# A nanobody against the glutamate mutase sigma subunit

The binder covers a patch of the bacterial glutamate mutase sigma subunit made of a strand, the loop that follows it, and parts of two helices. All structures and binding effects here come from computation, and experiments might show something different.

Target sequence: MKDKITVITGTVGVDAHVIGTKIVSRILGEQGFNVVALGAQTPPEEFIKVAQETDADAIFMSSLYGMAELDLQGFKEKCIEAGLNDVLLYIGGILGVMKHDWKEDEEKFKRLGFDRVYPPEADVMAAIEDLKQDLRAKGKL

Starting nanobody: QLQLVESGGGLVQAGGSMRLSCAASRNIRRYKMGWHRQAPGKQRELVAKIVFSFEYYADSVKGRFTISRDNTKNTVYLQMNSLKVEDTAVYYCAAKHLGYEDDYWGQGTQVTVSS

A model of the two together, with the target as the first chain:
């Protein structure tokens, strides 16, 4: 039996940005999570397969190129098909190519099936506190 | 520190096969492993990667190359079939630690495909 919460991290799609996902991974590790850090340029299918093989509790994605919506069409449905119904889905960063209203980006990604959506300036510790809250609500903490 | 040592390169005729090996100095279970190559005058490019059961291949090598690993031997392989002259390059083994995202590189092994 695993006795730690497992979180998959990475920057989705063809996006080569690494700094945000490295910061998230480091802080998650310091907070006692079992981190599986996939790095930048991570295809959505890689997140799914790794989450299956690690019995992950959450996937925390980063995006800074504004292409995440295209990359993640159908992603939640593919998670469900893979038996990942109960995996928390978080995403943060620059999620649209026109930066006008973050609430529109939040609503869009919520409709795609994400549990939490963060702007690029969000406090990583606050996001981790949200993760702990969501995990407690699921009875995993 | 993770050390990576490639072997198995050399000269091969077009249409032939070759297997590269990458011996790691430590357990590789917590690493994303990959093969990159750099042809003369070109930028280094990802050829294949493996993490748990997920395998990725560049379009130029799909169907011809297979990445695999043996965690008990701390070794990653690249099986290269139906080799073409354009596969000529220095091939590098790479590792990324899944917990810390540290990157490690081998010294490279030359693969030369003659027509």
């Amino acid at each position: 039996m695993k006795d730690k919460i497992t979180v998959i991290t990475g920057t989705v799609g063809v996006d080569a940005h690494v700094i945000g996902t490295k910061i998230v991974s480091r802080i998650l590790g310091e907070q006692g999570f079992n981190v599986v850090a996939l790095g930048a340029q991570t295809p959505p299918e890689e997140f799914i397969k790794v989450a299956q093989e690690t019995d992950a509790d959450a996937i925390f994605m980063s995006s800074l190129y504004g292409m995440a919506e295209l990359d993640l069409q159908g992603f939640k449905e593919k998670c469900i098909e893979a038996g990942l119904n109960d995996v928390l889905l978080y995403i943060g960063g620059i999620l649209g190519v026109m930066k006008h209203d973050w609430k529109e980006d939040e609503e869009k990604f919520k409709r795609l099936g994400f549990d939490r959506v963060y702007p690029p300036e969000a406090d990583v510790m606050a996001a981790i506190e949200d993760l702990k809250q969501d995990l407690r609500a699921k009875g995993k903490l | 520190q993770l050390q990576l040592v490639e072997s198995g390169g050399g000269l091969v005729q077009a249409g032939g096969s070759m297997r590269l090996s990458c011996a790691a100095s430590r357990n590789i279970r917590r690493y994303k492993m990959g093969w990159h190559r750099q042809a003369p005058g070109k930028q280094r490019e990802l050829v294949a990667k493996i993490v748990f059961s997920f395998e990725y291949y560049a379009d130029s090598v799909k169907g011809r190359f297979t990445i695999s690993r043996d965690n008990t031997k701390n070794t990653v392989y690249l099986q290269m079939n139906s080799l073409k002259v354009e596969d000529t390059a220095v091939y590098y083994c790479a590792a990324k630690h899944l917990g810390y995202e540290d990157d490690y590189w081998g010294q490279g092994t030359q693969v030369t495909v003659s027509s």

Numbering is sequential along each chain, with no antibody scheme. The binder's CDR1 and CDR3 loops meet the target's strand and loop at Val35 to Leu38, while CDR2 lies along the target helix bearing Glu46, Val50 and Glu53.

## Between the strand and the helix

Step 1 makes the binder replacements Lys32Arg and Lys96Leu. Lys32 hydrogen-bonds to the backbone of target Leu38 and forms a salt bridge with target Glu46; Lys96 grazes target Leu38 and Gly39. Predicted binding is about the same, so the starting design stays. Arg32 keeps the hydrogen bond and rests against Leu38 but loses the salt bridge, and Leu96 makes no lasting contact. Binder Val51 and Leu98 lose some packing, while binder Asp103 gains a salt bridge with target Lys22, perhaps offsetting the losses.

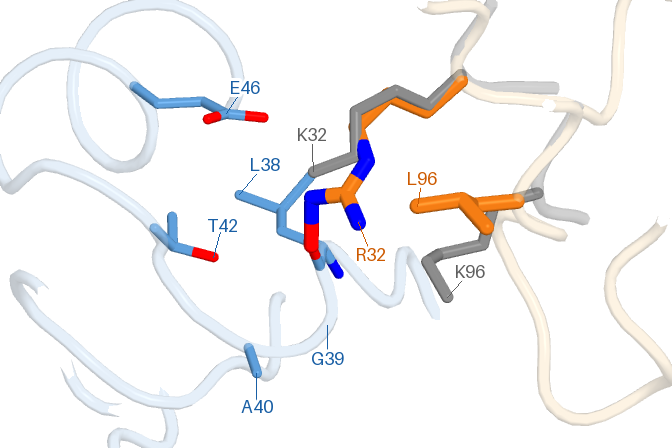
Lys32Arg and Lys96Leu, with old side chains gray, new ones orange, and target residues, including Leu38, Gly39 and Glu46, blue. Here and below, any dashes link polar atoms that lie close in one sampled model; the text counts only contacts that most of the models share.

Step 2 pairs Lys32Met, at the link to target Leu38 and Glu46, with Phe52Lys, whose original ring lies against target Val50, Glu53 and Thr54. The variant is predicted to bind far worse and cannot be placed reliably. Methionine lacks lysine's charged tip, and lysine probably covers the helix less well than a ring.

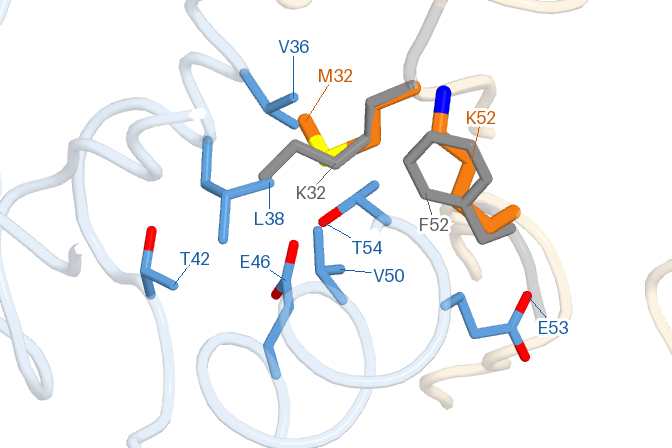
Lys32Met and Phe52Lys overlaid on the earlier pose, near target Leu38, Glu46, Val50 and Glu53.

In step 3, Arg30Phe and Leu98Ile change two strand contacts. Arg30 hydrogen-bonds to the backbone of target Val35; Leu98 sits against target Val36 and pairs its backbone with target Ala37. Predicted binding is much worse, with no dependable pose. Phenylalanine cannot donate arginine's hydrogen bond, and isoleucine's branch near the main chain may disturb the pairing.

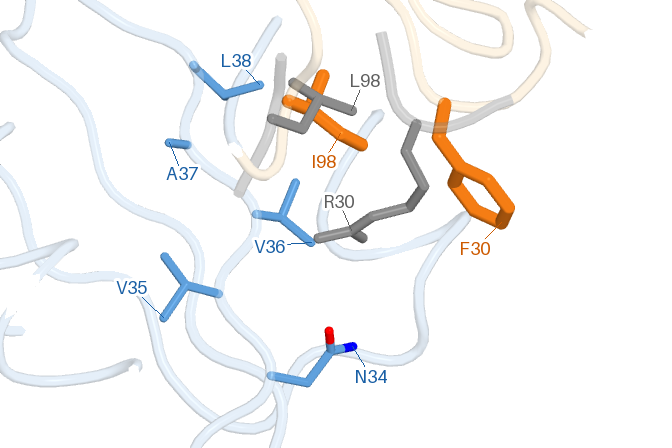
Arg30Phe and Leu98Ile beside target Asn34 through Leu38.

Step 4 brings Val51Ala and Phe54Trp. Val51 contacts target Glu46 and Val50, and Phe54 covers target Pro43, Glu45, Glu46 and Lys49. This design is expected to bind far worse, and its placement is uncertain. Alanine may leave a gap, or tryptophan may crowd the helix.

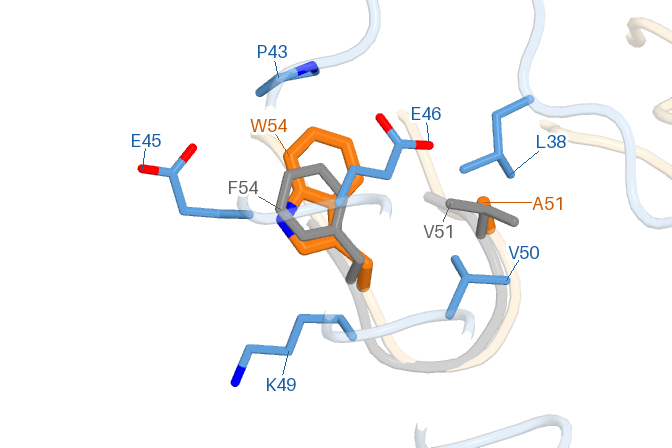
Val51Ala and Phe54Trp with target Pro43, Glu46, Lys49 and Val50.

## Around target Glu46

Step 5 combines Lys49Glu and Glu101Asp. Binder Lys49 forms a salt bridge with target Glu46, whereas Glu101 has no regular partner. The prediction is for far worse binding, without a trustworthy complex. Repulsion is a likely cause, since an acid replaces one of Glu46's positive partners.

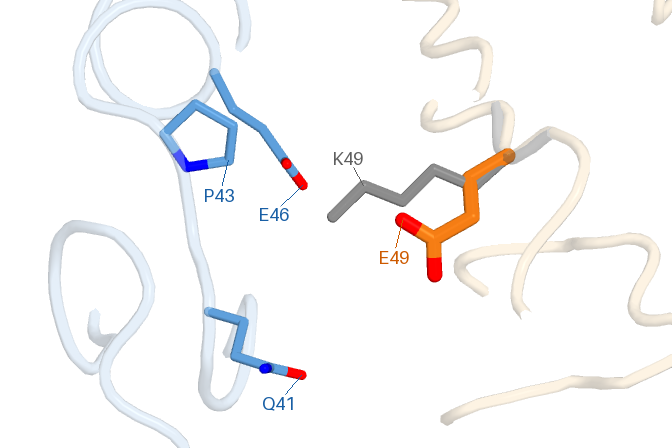
Lys49Glu superimposed on the earlier pose, with target Gln41, Pro43 and Glu46.

Lys32Val and His97Arg make up step 6. Lys32 holds target Leu38 and Glu46, while His97 only brushes target Ala37. Modelled binding is much worse, and the pose is unresolved. Valine's short, nonpolar side chain can make neither of lysine's bonds, though the bulky arginine may also matter.

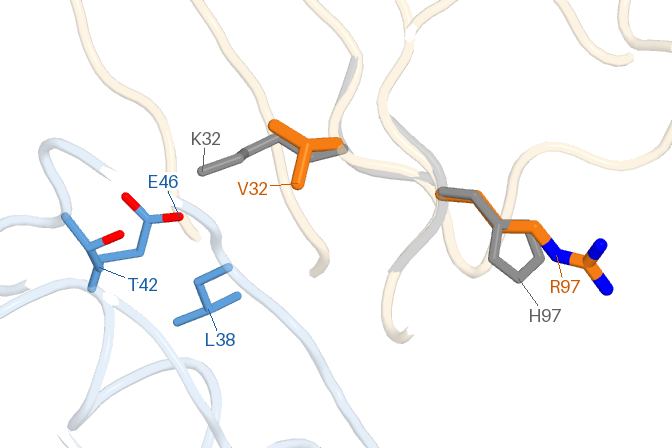
Lys32Val and His97Arg set onto the earlier pose, near target Leu38, Thr42 and Glu46.

## The helix face beneath CDR2

Step 7 tries Arg30Asn, at the hydrogen bond to target Val35, and Phe54Tyr, at the ring spanning target Pro43 and the helix. Predicted binding is essentially unchanged, and neither replacement is kept. Asn30 has no persistent contact; Tyr54 retains target Glu45, Glu46 and Lys49 but not Pro43. The Val35 bond seems dispensable, unless tyrosine compensates for it.

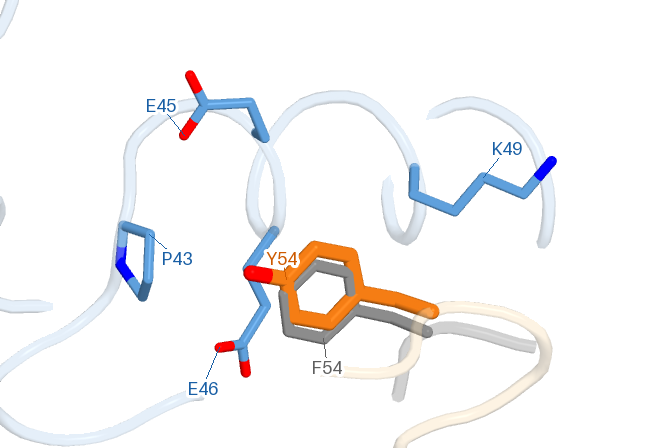
Phe54Tyr beside target Pro43, Glu45, Glu46 and Lys49.

Step 8 introduces Ser53Tyr and Phe54Arg. Ser53 hydrogen-bonds to target Glu53 through both backbone and side chain, next to Phe54 on the helix. The pair is predicted to bind far worse, and no reliable arrangement emerges. Tyrosine is probably too long to reproduce serine's bond, and arginine may be a poor substitute for the ring despite the nearby acids.

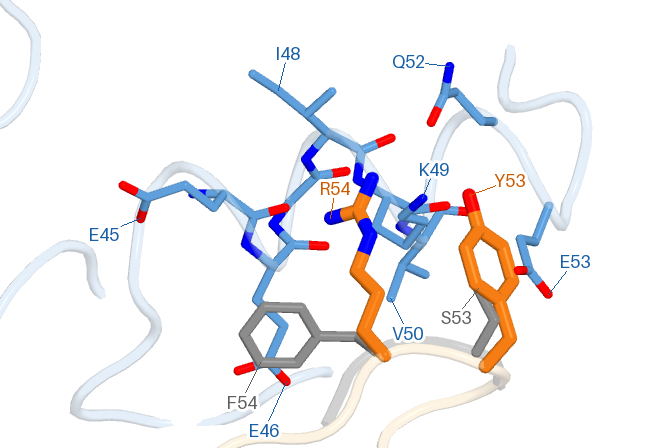
Ser53Tyr and Phe54Arg overlaid on the earlier pose, along target Glu45, Glu46, Lys49 and Glu53.

In step 9, Arg30Phe and Phe54Lys again alter the contacts with target Val35 and the helix. Binding is computed to be much worse, with the contacts left uncertain. Since step 7 tolerates losing Arg30, a ring at position 30 or the absence of one at 54 is the likelier problem.

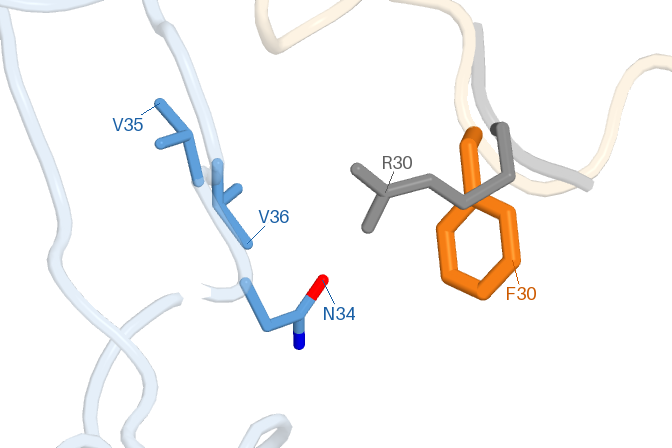
Arg30Phe placed on the earlier pose, by target Asn34, Val35 and Val36.

Step 10 joins Phe54Tyr, on the helix, to Lys96Tyr, where lysine skims target Leu38 and Gly39. The variant is predicted to bind better and becomes the best design so far, carrying both replacements forward. Tyr54 again lies against target Glu45, Glu46 and Lys49, while Tyr96 has no stable contact. Step 7 also changes position 30, so neither tyrosine is isolated, and the contacts do not explain the gain.

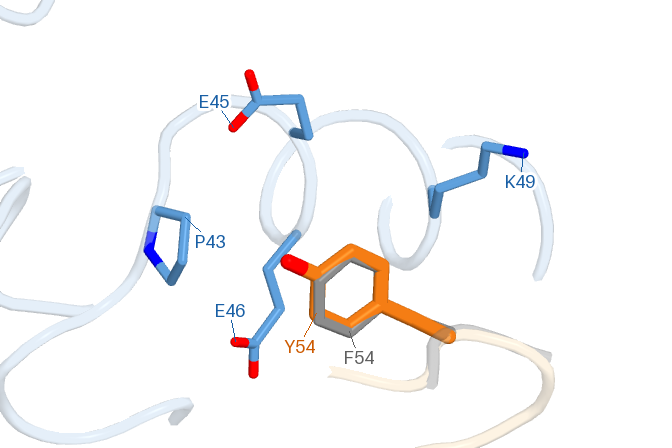
Phe54Tyr with target Pro43, Glu45, Glu46 and Lys49.

## CDR3 and the neighbouring loops

Step 11 makes His97Thr and Glu101Pro, at residues in glancing contact with target Ala37 and Lys22, respectively. Against the best design so far, predicted binding is far worse. Thr97 has no consistent contact, and Pro101 rests on Lys22. Proline may distort the loop, and it removes a negative charge beside that lysine.

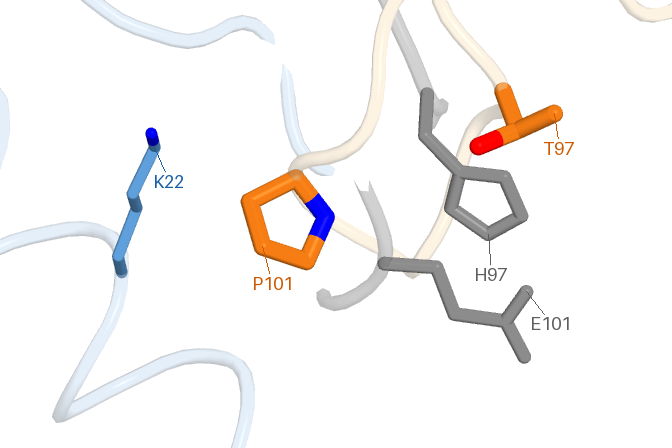
His97Thr and Glu101Pro with target Lys22.

Step 12 tests Phe52Pro and Tyr100Phe. Phe52 covers target Val50, Glu53 and Thr54, and Tyr100 leans on target Arg26. The result is expected to bind much worse and has no convincing pose. Proline removes the aromatic surface and may bend CDR2; the lost hydroxyl at position 100 could contribute.

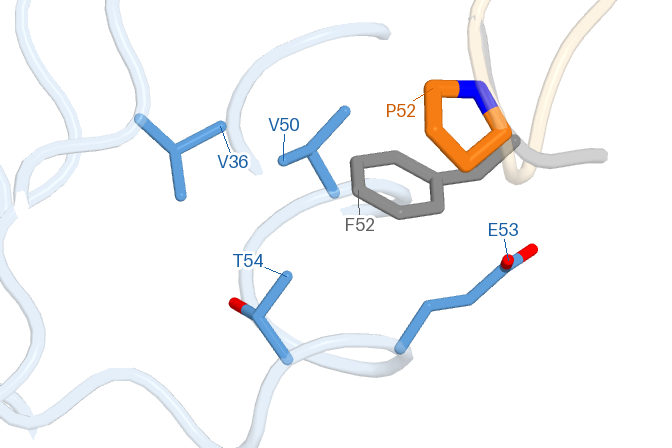
Phe52Pro superimposed on the earlier pose, near target Val36, Val50, Glu53 and Thr54.

With Lys32Glu and Ser53Asn, step 13 changes the lysine bonded to target Leu38 and Glu46 and the serine bonded to target Glu53. Far worse binding is predicted, with no secure placement. Glu32 would probably repel Glu46, and asparagine may not match serine's geometry.

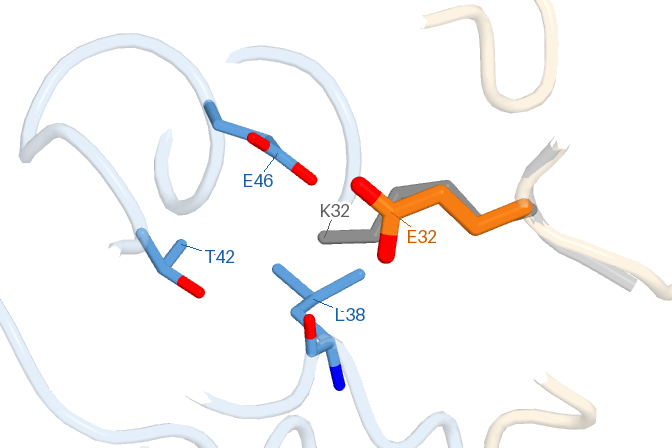
Lys32Glu set onto the earlier pose, beside target Leu38, Thr42 and Glu46.

Step 14 applies Leu98Trp, at the contact with target Val36 and Ala37, and Tyr100Asn, at the contact with target Arg26. This variant is predicted to bind far worse, and its interface cannot be trusted. Tryptophan may push the paired backbones apart, while asparagine offers Arg26 less surface.

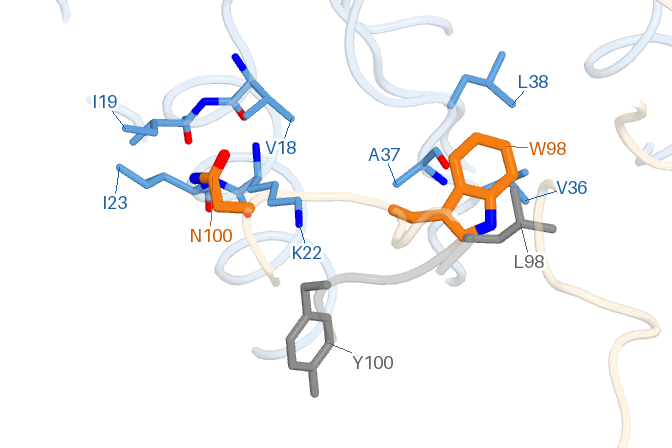
Leu98Trp and Tyr100Asn overlaid on the earlier pose, near target Lys22, Val36 and Ala37.

## Target Lys22 and the strand

Step 15 consists of His97Asp and Asp103Glu. His97 lightly touches target Ala37, and Asp103 by now forms a salt bridge with target Lys22. Predicted binding is better, and both replacements enter the best design so far. Asp97 still only grazes Ala37, and Glu103 loses the salt bridge, so their own contacts do not account for the gain. The loop may settle differently, since binder Tyr96 now lies against target Leu38 and Gly39, and binder Glu101 against target Lys22 and Ala37.

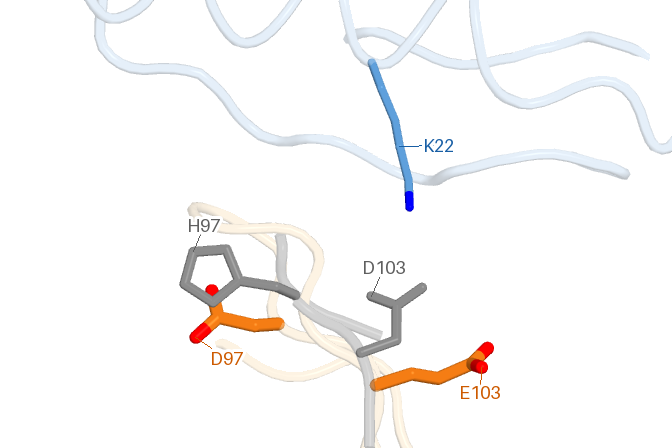
His97Asp and Asp103Glu with target Lys22.

Step 16 couples Arg30Trp with Tyr54Arg. Arg30 now just skirts target Asn34 to Val36, while Tyr54 covers target Glu45, Glu46 and Lys49. Modelled binding is far worse, without a well-defined pose. As in steps 8 and 9, a flexible positive side chain may fail to replace the ring, although tryptophan could also crowd the strand.

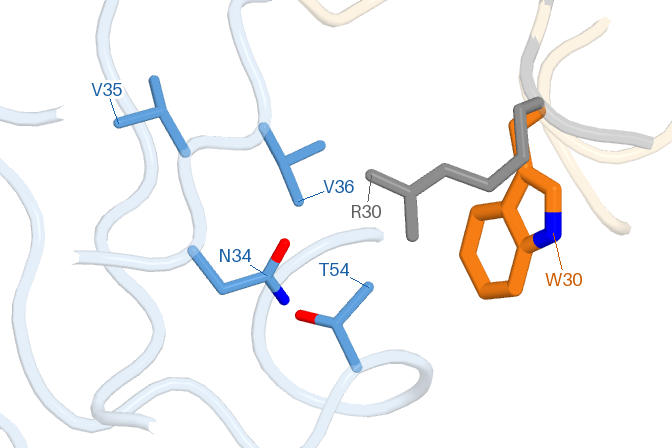
Arg30Trp placed on the earlier pose, by target Asn34, Val35, Val36 and Thr54.

Step 17 reverses two charges, with Lys32Glu at the link to target Leu38 and Glu46, and Glu101Arg at the contact with target Lys22 and Ala37. The design is predicted to bind much worse and cannot be positioned with confidence. Each new side chain would face a like charge, so either may be repelled.

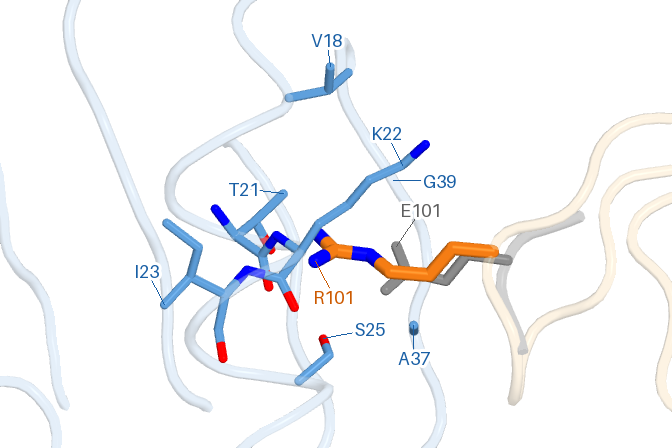
Glu101Arg superimposed on the earlier pose, near target Thr21, Lys22, Ser25 and Ala37.

## The whole interface

The overall best design comes from step 15 and carries Phe54Tyr, Lys96Tyr, His97Asp and Asp103Glu. It is predicted to bind far better than the starting nanobody, with moderate confidence in the modelled interface.

Final nanobody: QLQLVESGGGLVQAGGSMRLSCAASRNIRRYKMGWHRQAPGKQRELVAKIVFSYEYYADSVKGRFTISRDNTKNTVYLQMNSLKVEDTAVYYCAAYDLGYEDEYWGQGTQVTVSS

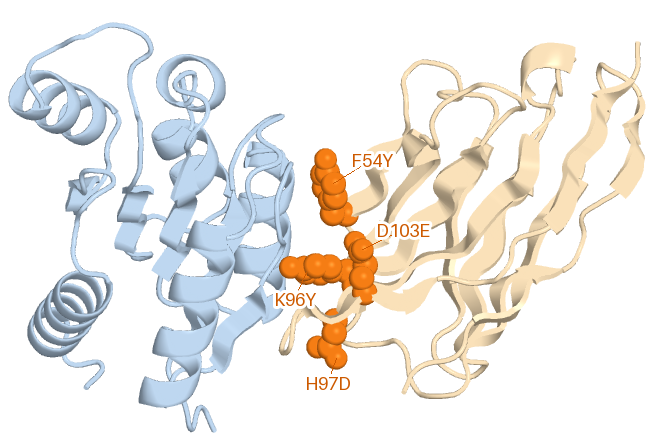
The final complex, with the target pale blue, the binder pale orange, and side chains that differ from the start as orange spheres.

Because replacements come in pairs, preferences at single positions are inferences. The predictions favor positive side chains at binder positions 32 and 49, around target Glu46, with position 32 also reaching the backbone of target Leu38. Along the helix, they favor the binder's compact, nonpolar Val51, aromatic Phe52, small hydrogen-bonding Ser53, and tyrosine or phenylalanine at 54. In CDR3, they favor Leu98 against the strand and an acid at 101 near target Lys22, with Tyr96, Asp97 and Glu103 in the best combination.

The changes to avoid are those seen in variants predicted to bind far worse: acids facing target Glu46, nonpolar residues at binder position 32, loss of the aromatic ring at 52 or 54, large rings at 30, 53 or 98, and proline or arginine at 101.